Mutating a minibinder against a bacterial nuclease superfamily protein

The binder covers a mostly helical surface on its target, a bacterial PD-(D/E)XK nuclease superfamily protein. Leucines, histidines and tyrosines lie along this surface, together with several acidic side chains, and the 93-residue binder meets them with strands and loops. All structures and changes in binding described here come from computation, with no laboratory measurement.

Target sequence: MPLFNLFDKFHQIVRQLRYRYDSRETLNVHDEYDMQNLLHSLLHLYFDDIRPEEWTPSYAGKSSRMDFLLKDYKIIIEVKKTRKGLTERELGTQLIDDIARYKSHPDCETLLCFTYDPEGLIGNPRGLENDLNRQEENGLNVKVIIRP

Starting binder: SPELIYEMIARGIVYLVFKDGNNRMLAIVDEDLNIMLIPAPGMSEEEKIKLAKSIVKKIEIKNNVAIFLLSDGSKIKVEFKDGKVTVEEIPAQ

In silico complex, binder last:
Amino acid sequence: MPLFNLFDKFHQIVRQLRYRYDSRETLNVHDEYDMQNLLHSLLHLYFDDIRPEEWTPSYAGKSSRMDFLLKDYKIIIEVKKTRKGLTERELGTQLIDDIARYKSHPDCETLLCFTYDPEGLIGNPRGLENDLNRQEENGLNVKVIIRP
Amino acid sequence: SPELIYEMIARGIVYLVFKDGNNRMLAIVDEDLNIMLIPAPGMSEEEKIKLAKSIVKKIEIKNNVAIFLLSDGSKIKVEFKDGKVTVEEIPAQ
Repeated sequence: MPLFNLFDKFHQIVRQLRYRYDSRETLNVHDEYDMQNLLHSLLHLYFDDIRPEEWTPSYAGKSSRMDFLLKDYKIIIEVKKTRKGLTERELGTQLIDDIARYKSHPDCETLLCFTYDPEGLIGNPRGLENDLNRQEENGLNVKVIIRP
Repeated sequence: SPELIYEMIARGIVYLVFKDGNNRMLAIVDEDLNIMLIPAPGMSEEEKIKLAKSIVKKIEIKNNVAIFLLSDGSKIKVEFKDGKVTVEEIPAQ
């Protein structure tokens, strides 16, 4: 599955972008916006139809926008980046909220939650993955992926 | 023949995806004209070099301009000028 290989390699790609150009930081992934831009471009190596999609219903009548929809595969990808000031508890709550939000999405069979943790702020990333991967069996497949 | 299938400009960075048949390659260009070529993950280093050369024959950098000479003779010009970034496709000839 090229998508999982991409998630596995994402940190390596970010490191190569920082150091291949004579140790100058040419592209630095500081926030989720940088992560989204890089990942969006990398997804075009494998997929033709990649959409940010507004979805209704949203909480309190607001439209909801997902990060990426691979419509041909009915896969939604949500990305998060850890940062100082975002606790592991807060991250877990955000992931649970995302999972709950997408349970009713008509075109989504699989939700991939990719969390980039380059500073190692998540103490037990495999444990958090395992806790959340087992919660969604009612028509939505959920996979939480924390890398590195 | 090679084709530019995706272009994004954000925060002074240019992201270009080239396609030639079933092969694809991402090029990332910053405002200092540092350039990284990323073929699809999972390739050996030999395969990456071969793919890169099959799509982009040459990259010429001068001043604030990077020119990608594609294998069909067409060019992609990336220019950073006055805080603006432009990407121009130039047909072969």

Mutations are always in the binder. Each design is compared with the parent sequence, the best so far, which is initially the starting binder.

What happens with methionine in place of both Ile5 and Val17? From neighboring strands, Ile5 grazes target His44 and Val17 rests against it. Predicted affinity falls sharply, and the binder has no reliable placement. Longer side chains may fit poorly beside that histidine, though either mutation could be responsible.

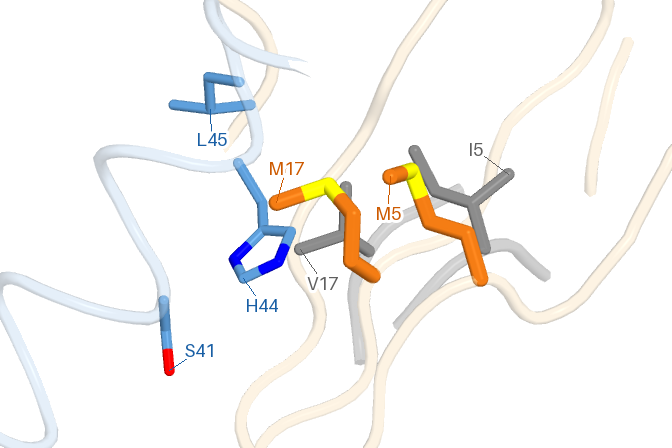
Methionine in place of Ile5 and Val17 near target Ser41, His44 and Leu45, with old side chains gray, new ones orange and target residues blue. Only one of the repeated predictions is pictured each time, with dashes for its possible hydrogen bonds; the discussion ignores those that don't recur across predictions.

How about lysine in place of Arg24, valine in place of Ile38 and glutamate in place of Pro41? Binder Arg24 forms a salt bridge with target Asp48, lies against Leu45 and hydrogen-bonds to the backbone of His44 and Phe47. Ile38 brushes target Ile13, Leu42 and Leu45, while Pro41 meets target Tyr46. Computed binding goes far down. The binder sits differently, and none of the new residues keeps a steady contact. Lysine retains the charge but probably cannot reproduce arginine's spread of hydrogen bonds.

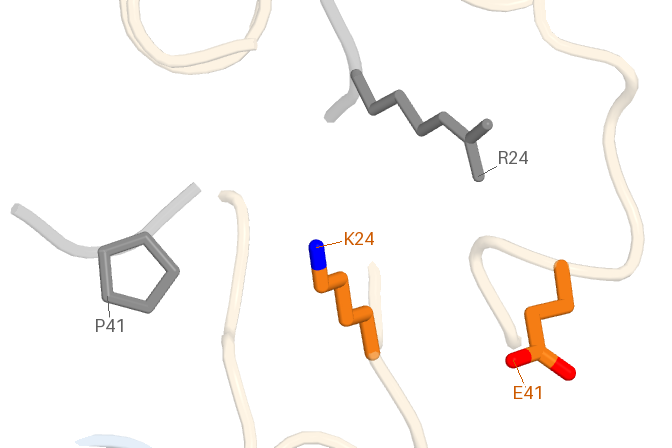
Lysine in place of Arg24 and glutamate in place of Pro41, with the old binder overlaid on the new pose.

What follows from methionine in place of Arg24 and valine in place of Leu26? The arginine holds that polar network, and Leu26 nestles against target Ser41, Leu42 and Leu45. Predicted affinity falls steeply, leaving the placement uncertain. Methionine cannot form the salt bridge, and valine may be too short to reach the leucines.

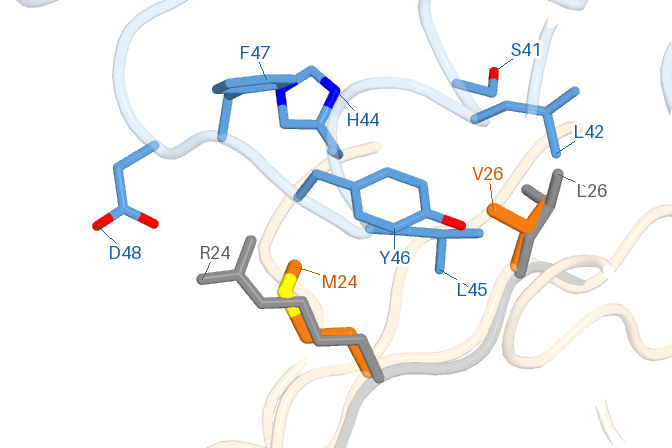
Methionine in place of Arg24 and valine in place of Leu26, near target Leu42, Leu45 and Asp48.

What of phenylalanine in place of Met8, asparagine in place of Ser71 and leucine in place of Val78? Only Met8 has a steady partner, target Asn37. Computed binding goes down a long way. Phe8 still meets Asn37 and the others still lack partners, so the contacts leave this unexplained.

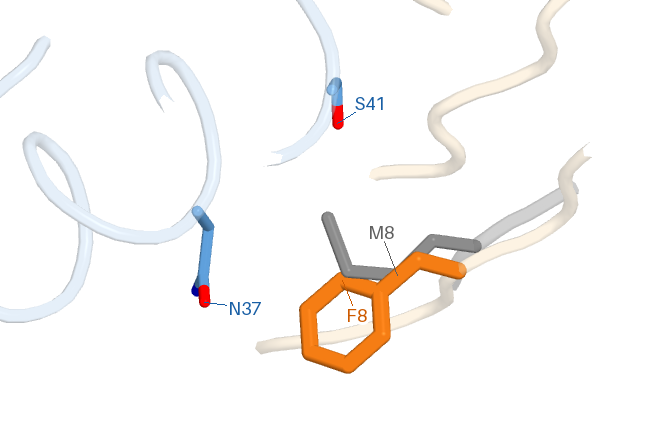
Phenylalanine in place of Met8, near target Asn37 and Ser41.

Does phenylalanine in place of Pro41 make a difference? This loop proline leans on target Tyr46. Predicted affinity stays about level, and the mutation is not kept. Phe41 additionally reaches target Leu6, Lys9 and Ile13 and makes a backbone hydrogen bond to Tyr46, so extra contact need not improve a prediction.

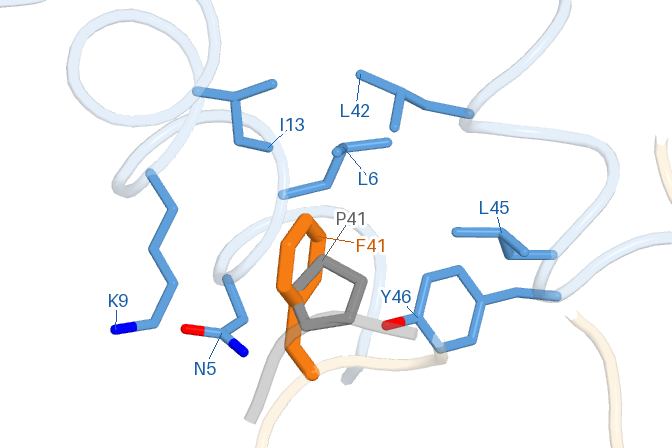
Phenylalanine in place of Pro41, near target Leu6, Lys9, Ile13 and Tyr46.

How does a design fare with tyrosine in place of Arg11 and phenylalanine in place of Leu37? From a loop, Arg11 forms salt bridges with target Asp31 and Asp34, while Leu37 has no steady partner. There is a large fall in predicted affinity. Tyr11 only skims target Asp34 and Asn37, and Phe37 gains no contact. Lost charge pairing is a likely cause.

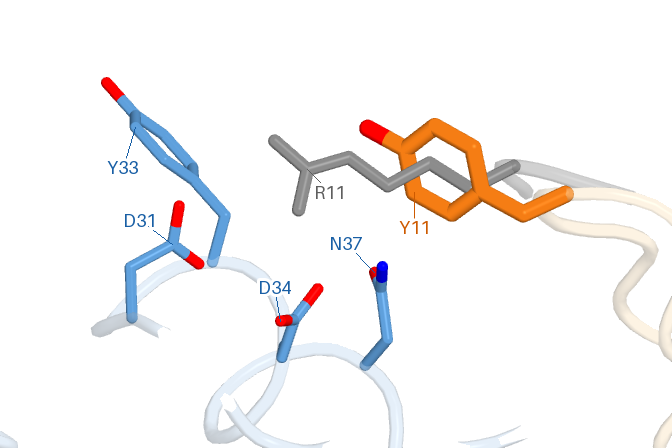
Tyrosine in place of Arg11, near target Asp31, Asp34 and Asn37.

What comes of serine in place of Tyr6, methionine in place of Leu26 and tryptophan in place of Asp30? Tyr6 lies across target His40, Ser41 and His44, hydrogen-bonding to His40. Leu26 meets the same helix, and Asp30 touches target Thr26. Computed binding goes down heavily, with no dependable pose. Serine's inability to cover the histidines as a ring does may contribute.

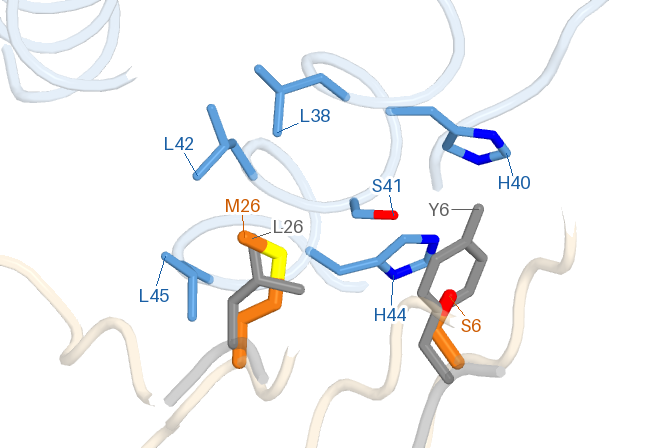
Serine in place of Tyr6 and methionine in place of Leu26, near target His40, Ser41, His44 and Leu45.

What does leucine in place of Tyr15 do? This strand tyrosine spans target Leu27, Asn37, Leu38 and Ser41. Predicted affinity falls greatly on this mutation alone, and the binder cannot be placed with confidence. The broad ring probably fills a partly polar space that leucine cannot.

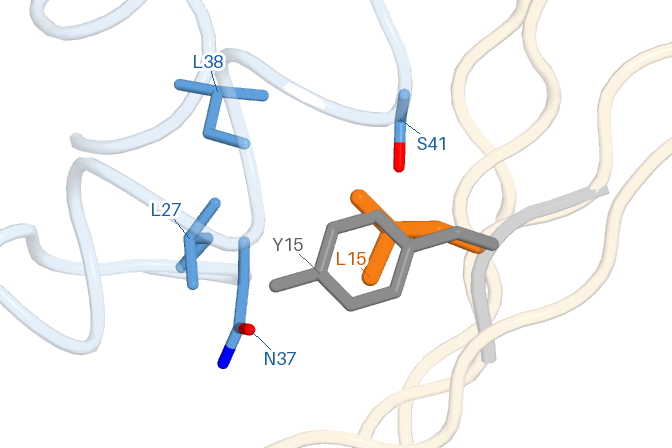
Leucine in place of Tyr15, near target Leu27, Asn37, Leu38 and Ser41.

And isoleucine in place of Met25, tryptophan in place of Leu26 and phenylalanine in place of Ile35? Leu26 sits against the target helix, while Met25 and Ile35 just graze target Leu45 and Tyr21, respectively. Computed binding goes sharply down, and no trustworthy arrangement emerges. Tryptophan may overfill a site suited to leucine, although its effect is not isolated.

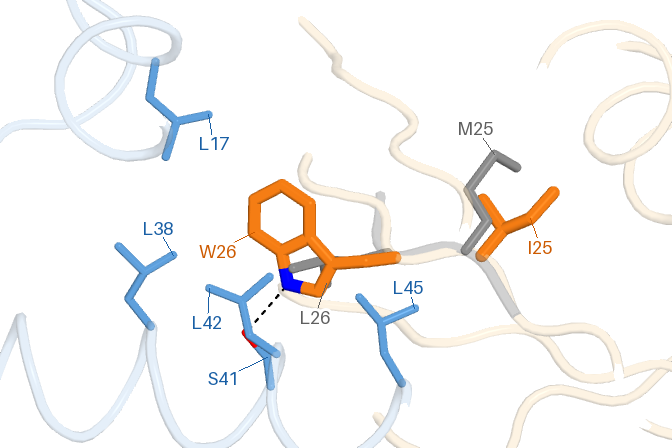
Tryptophan in place of Leu26 and isoleucine in place of Met25, near target Leu38, Leu42 and Leu45.

What results from threonine in place of Arg11 and tyrosine in place of Asp32? Arg11 pairs with the target's aspartates, and Asp32 lightly touches the target's own Arg24. Predicted affinity falls. Tyr32 settles against that target arginine, but Thr11 has no lasting contact, suggesting that the new packing cannot repay the lost salt bridges.

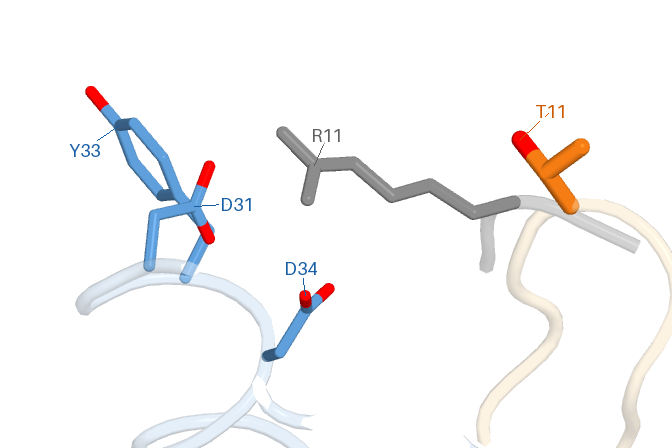
Threonine in place of Arg11, near target Asp31, Tyr33 and Asp34.

How about threonine in place of Tyr15, with leucine in place of both Asp32 and Asn34? Tyr15 covers the patch around target Asn37, Asp32 brushes target Arg24, and Asn34 meets target Thr26. Computed binding goes far down, and the pose is unresolved. Losing the ring could suffice, given the earlier result at position 15.

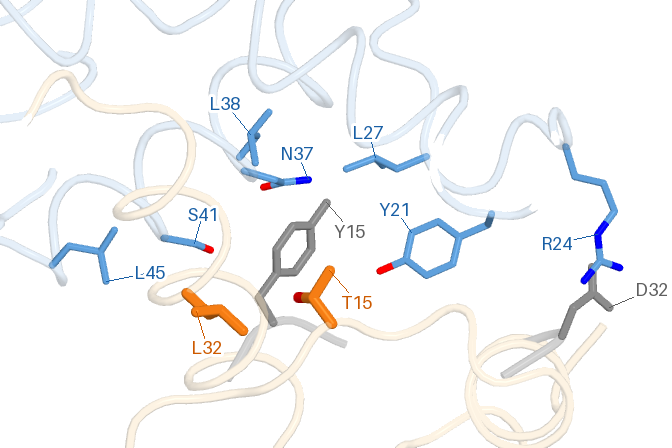
Threonine in place of Tyr15 and leucine in place of Asp32, overlaid on the earlier pose near target Arg24, Leu27 and Asn37.

What happens with phenylalanine in place of Tyr6, leucine in place of Pro41 and isoleucine in place of Ala52? Tyr6 covers target His40, Ser41 and His44, Pro41 meets target Tyr46, and Ala52, in a helix, has no steady partner. Predicted affinity rises, and this becomes the parent sequence. Phe6 keeps the packing without the hydrogen bond, and Ile52 gains no contact. Leu41 reaches target Asn5, Leu6, Lys9 and Tyr46, with a backbone hydrogen bond to Tyr46. Leucine may suit this patch, but phenylalanine made similar contacts without benefit, so the credit cannot be assigned.

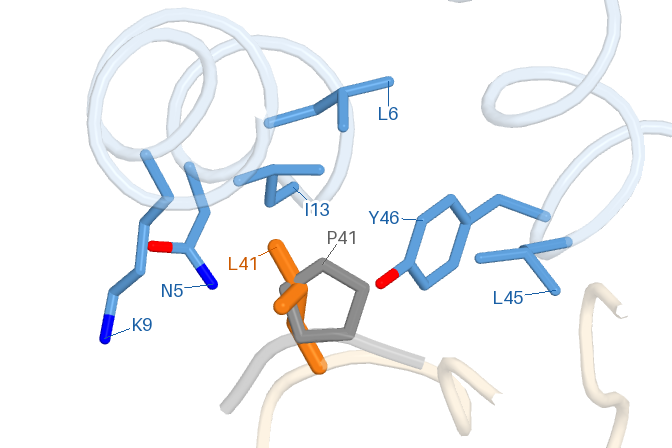
Leucine in place of Pro41, near target Asn5, Leu6, Lys9 and Tyr46.

What of lysine in place of both Glu7 and Glu31? Neither glutamate, one on a strand and one in a loop, steadily touches the target. Computed binding goes up, and both mutations join the parent sequence. The lysines make no steady contact either. A more positive binder might suit the site's acidic residues, but the contacts offer no explanation.

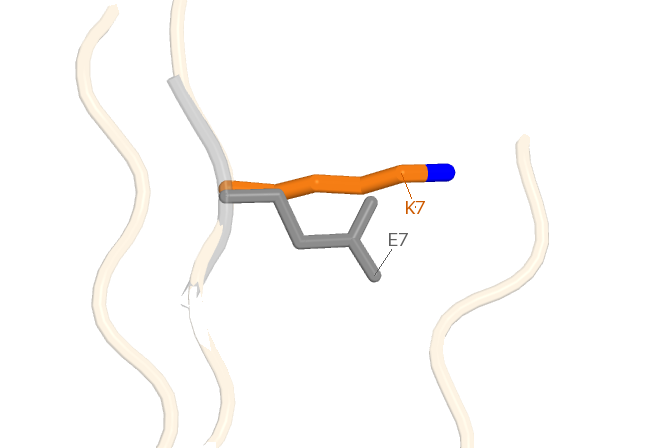
Lysine in place of Glu7 on the binder.

What follows from tyrosine in place of Phe6, histidine in place of Asn34 and methionine in place of Ala40? The old residues meet the target's histidine patch, Thr26 and Tyr46, respectively. Predicted affinity is essentially unchanged, so the parent sequence stands. The hydrogen bond to target His40 returns, His34 adds target Tyr21, and Met40 stays on Tyr46. Elsewhere, binder Ala10 loses target Asn37 and binder Leu26 loses target Leu45, perhaps offsetting the additions.

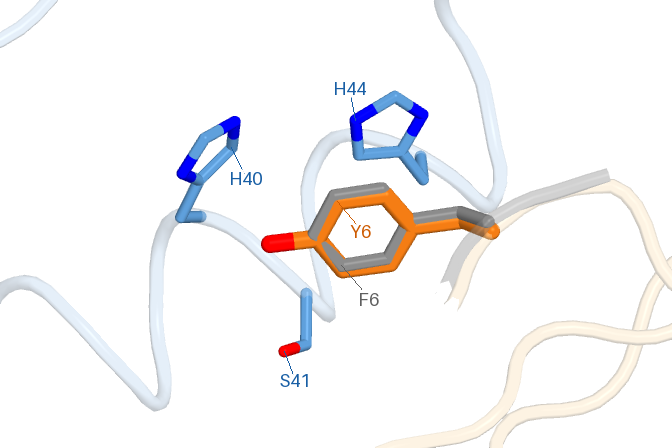
Tyrosine in place of Phe6, near target His40, Ser41 and His44.

What does proline in place of Met36 do? This loop methionine touches target Leu17, Arg20 and Thr26. Predicted affinity rises, and the proline is carried forward. Pro36 touches only Leu17, so the benefit may come from a stiffer loop.

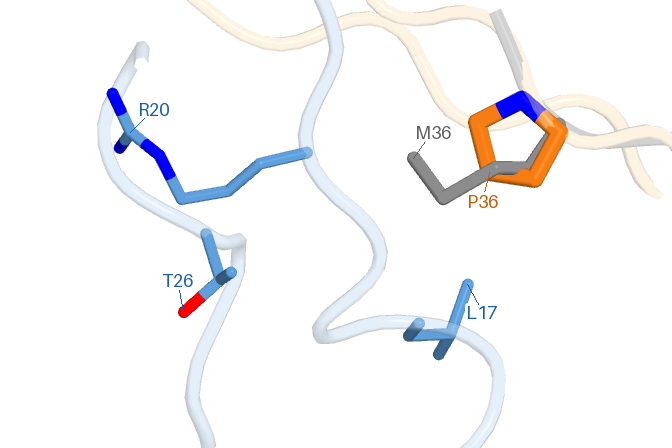
Proline in place of Met36, near target Leu17, Arg20 and Thr26.

How does a design fare with tyrosine in place of Arg11, histidine in place of Arg24 and valine in place of Met25? Arg11 pairs with target Asp31 and Asp34 and rests on Tyr33. Binder Arg24 holds target Asp48 and the nearby backbone, and Met25 skims target Leu45. Computed binding goes down steeply, with no reliable placement. Removing both sets of salt bridges is a plausible cause.

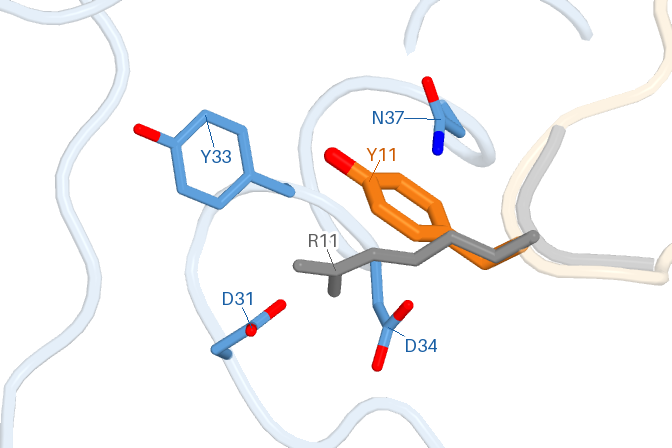
Tyrosine in place of Arg11, overlaid on the earlier pose near target Asp31, Tyr33 and Asp34.

The best design overall carries Phe6, Lys7, Lys31, Pro36, Leu41 and Ile52. Its predicted affinity is far above the starting binder's, and its interface is modelled with confidence.

Final binder: SPELIFKMIARGIVYLVFKDGNNRMLAIVDKDLNIPLIPALGMSEEEKIKLIKSIVKKIEIKNNVAIFLLSDGSKIKVEFKDGKVTVEEIPAQ

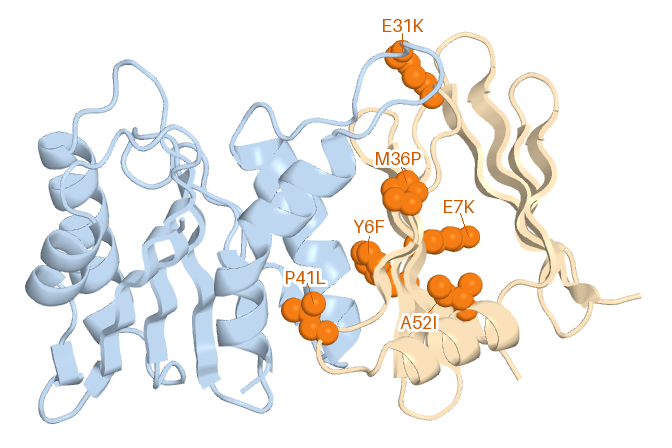
The final complex, with the target pale blue, the binder pale orange and side chains that differ from the start as orange spheres.

The predictions favor a binder with aromatic and nonpolar side chains against the target helix: tyrosine at position 15 over target Asn37 and Ser41, phenylalanine or tyrosine at 6 over target His40 and His44, and leucine at 26 beside target Leu42. Arginines flank these, at 11 for target Asp31 and Asp34 and at 24 for target Asp48 and the adjacent backbone. Proline is favored at 36, while leucine at 41 and lysines at 7 and 31 have support only in combinations. The changes to avoid are shrinking the rings, replacing either arginine and reshaping Leu26, though among these only the loss of Tyr15 is tested alone.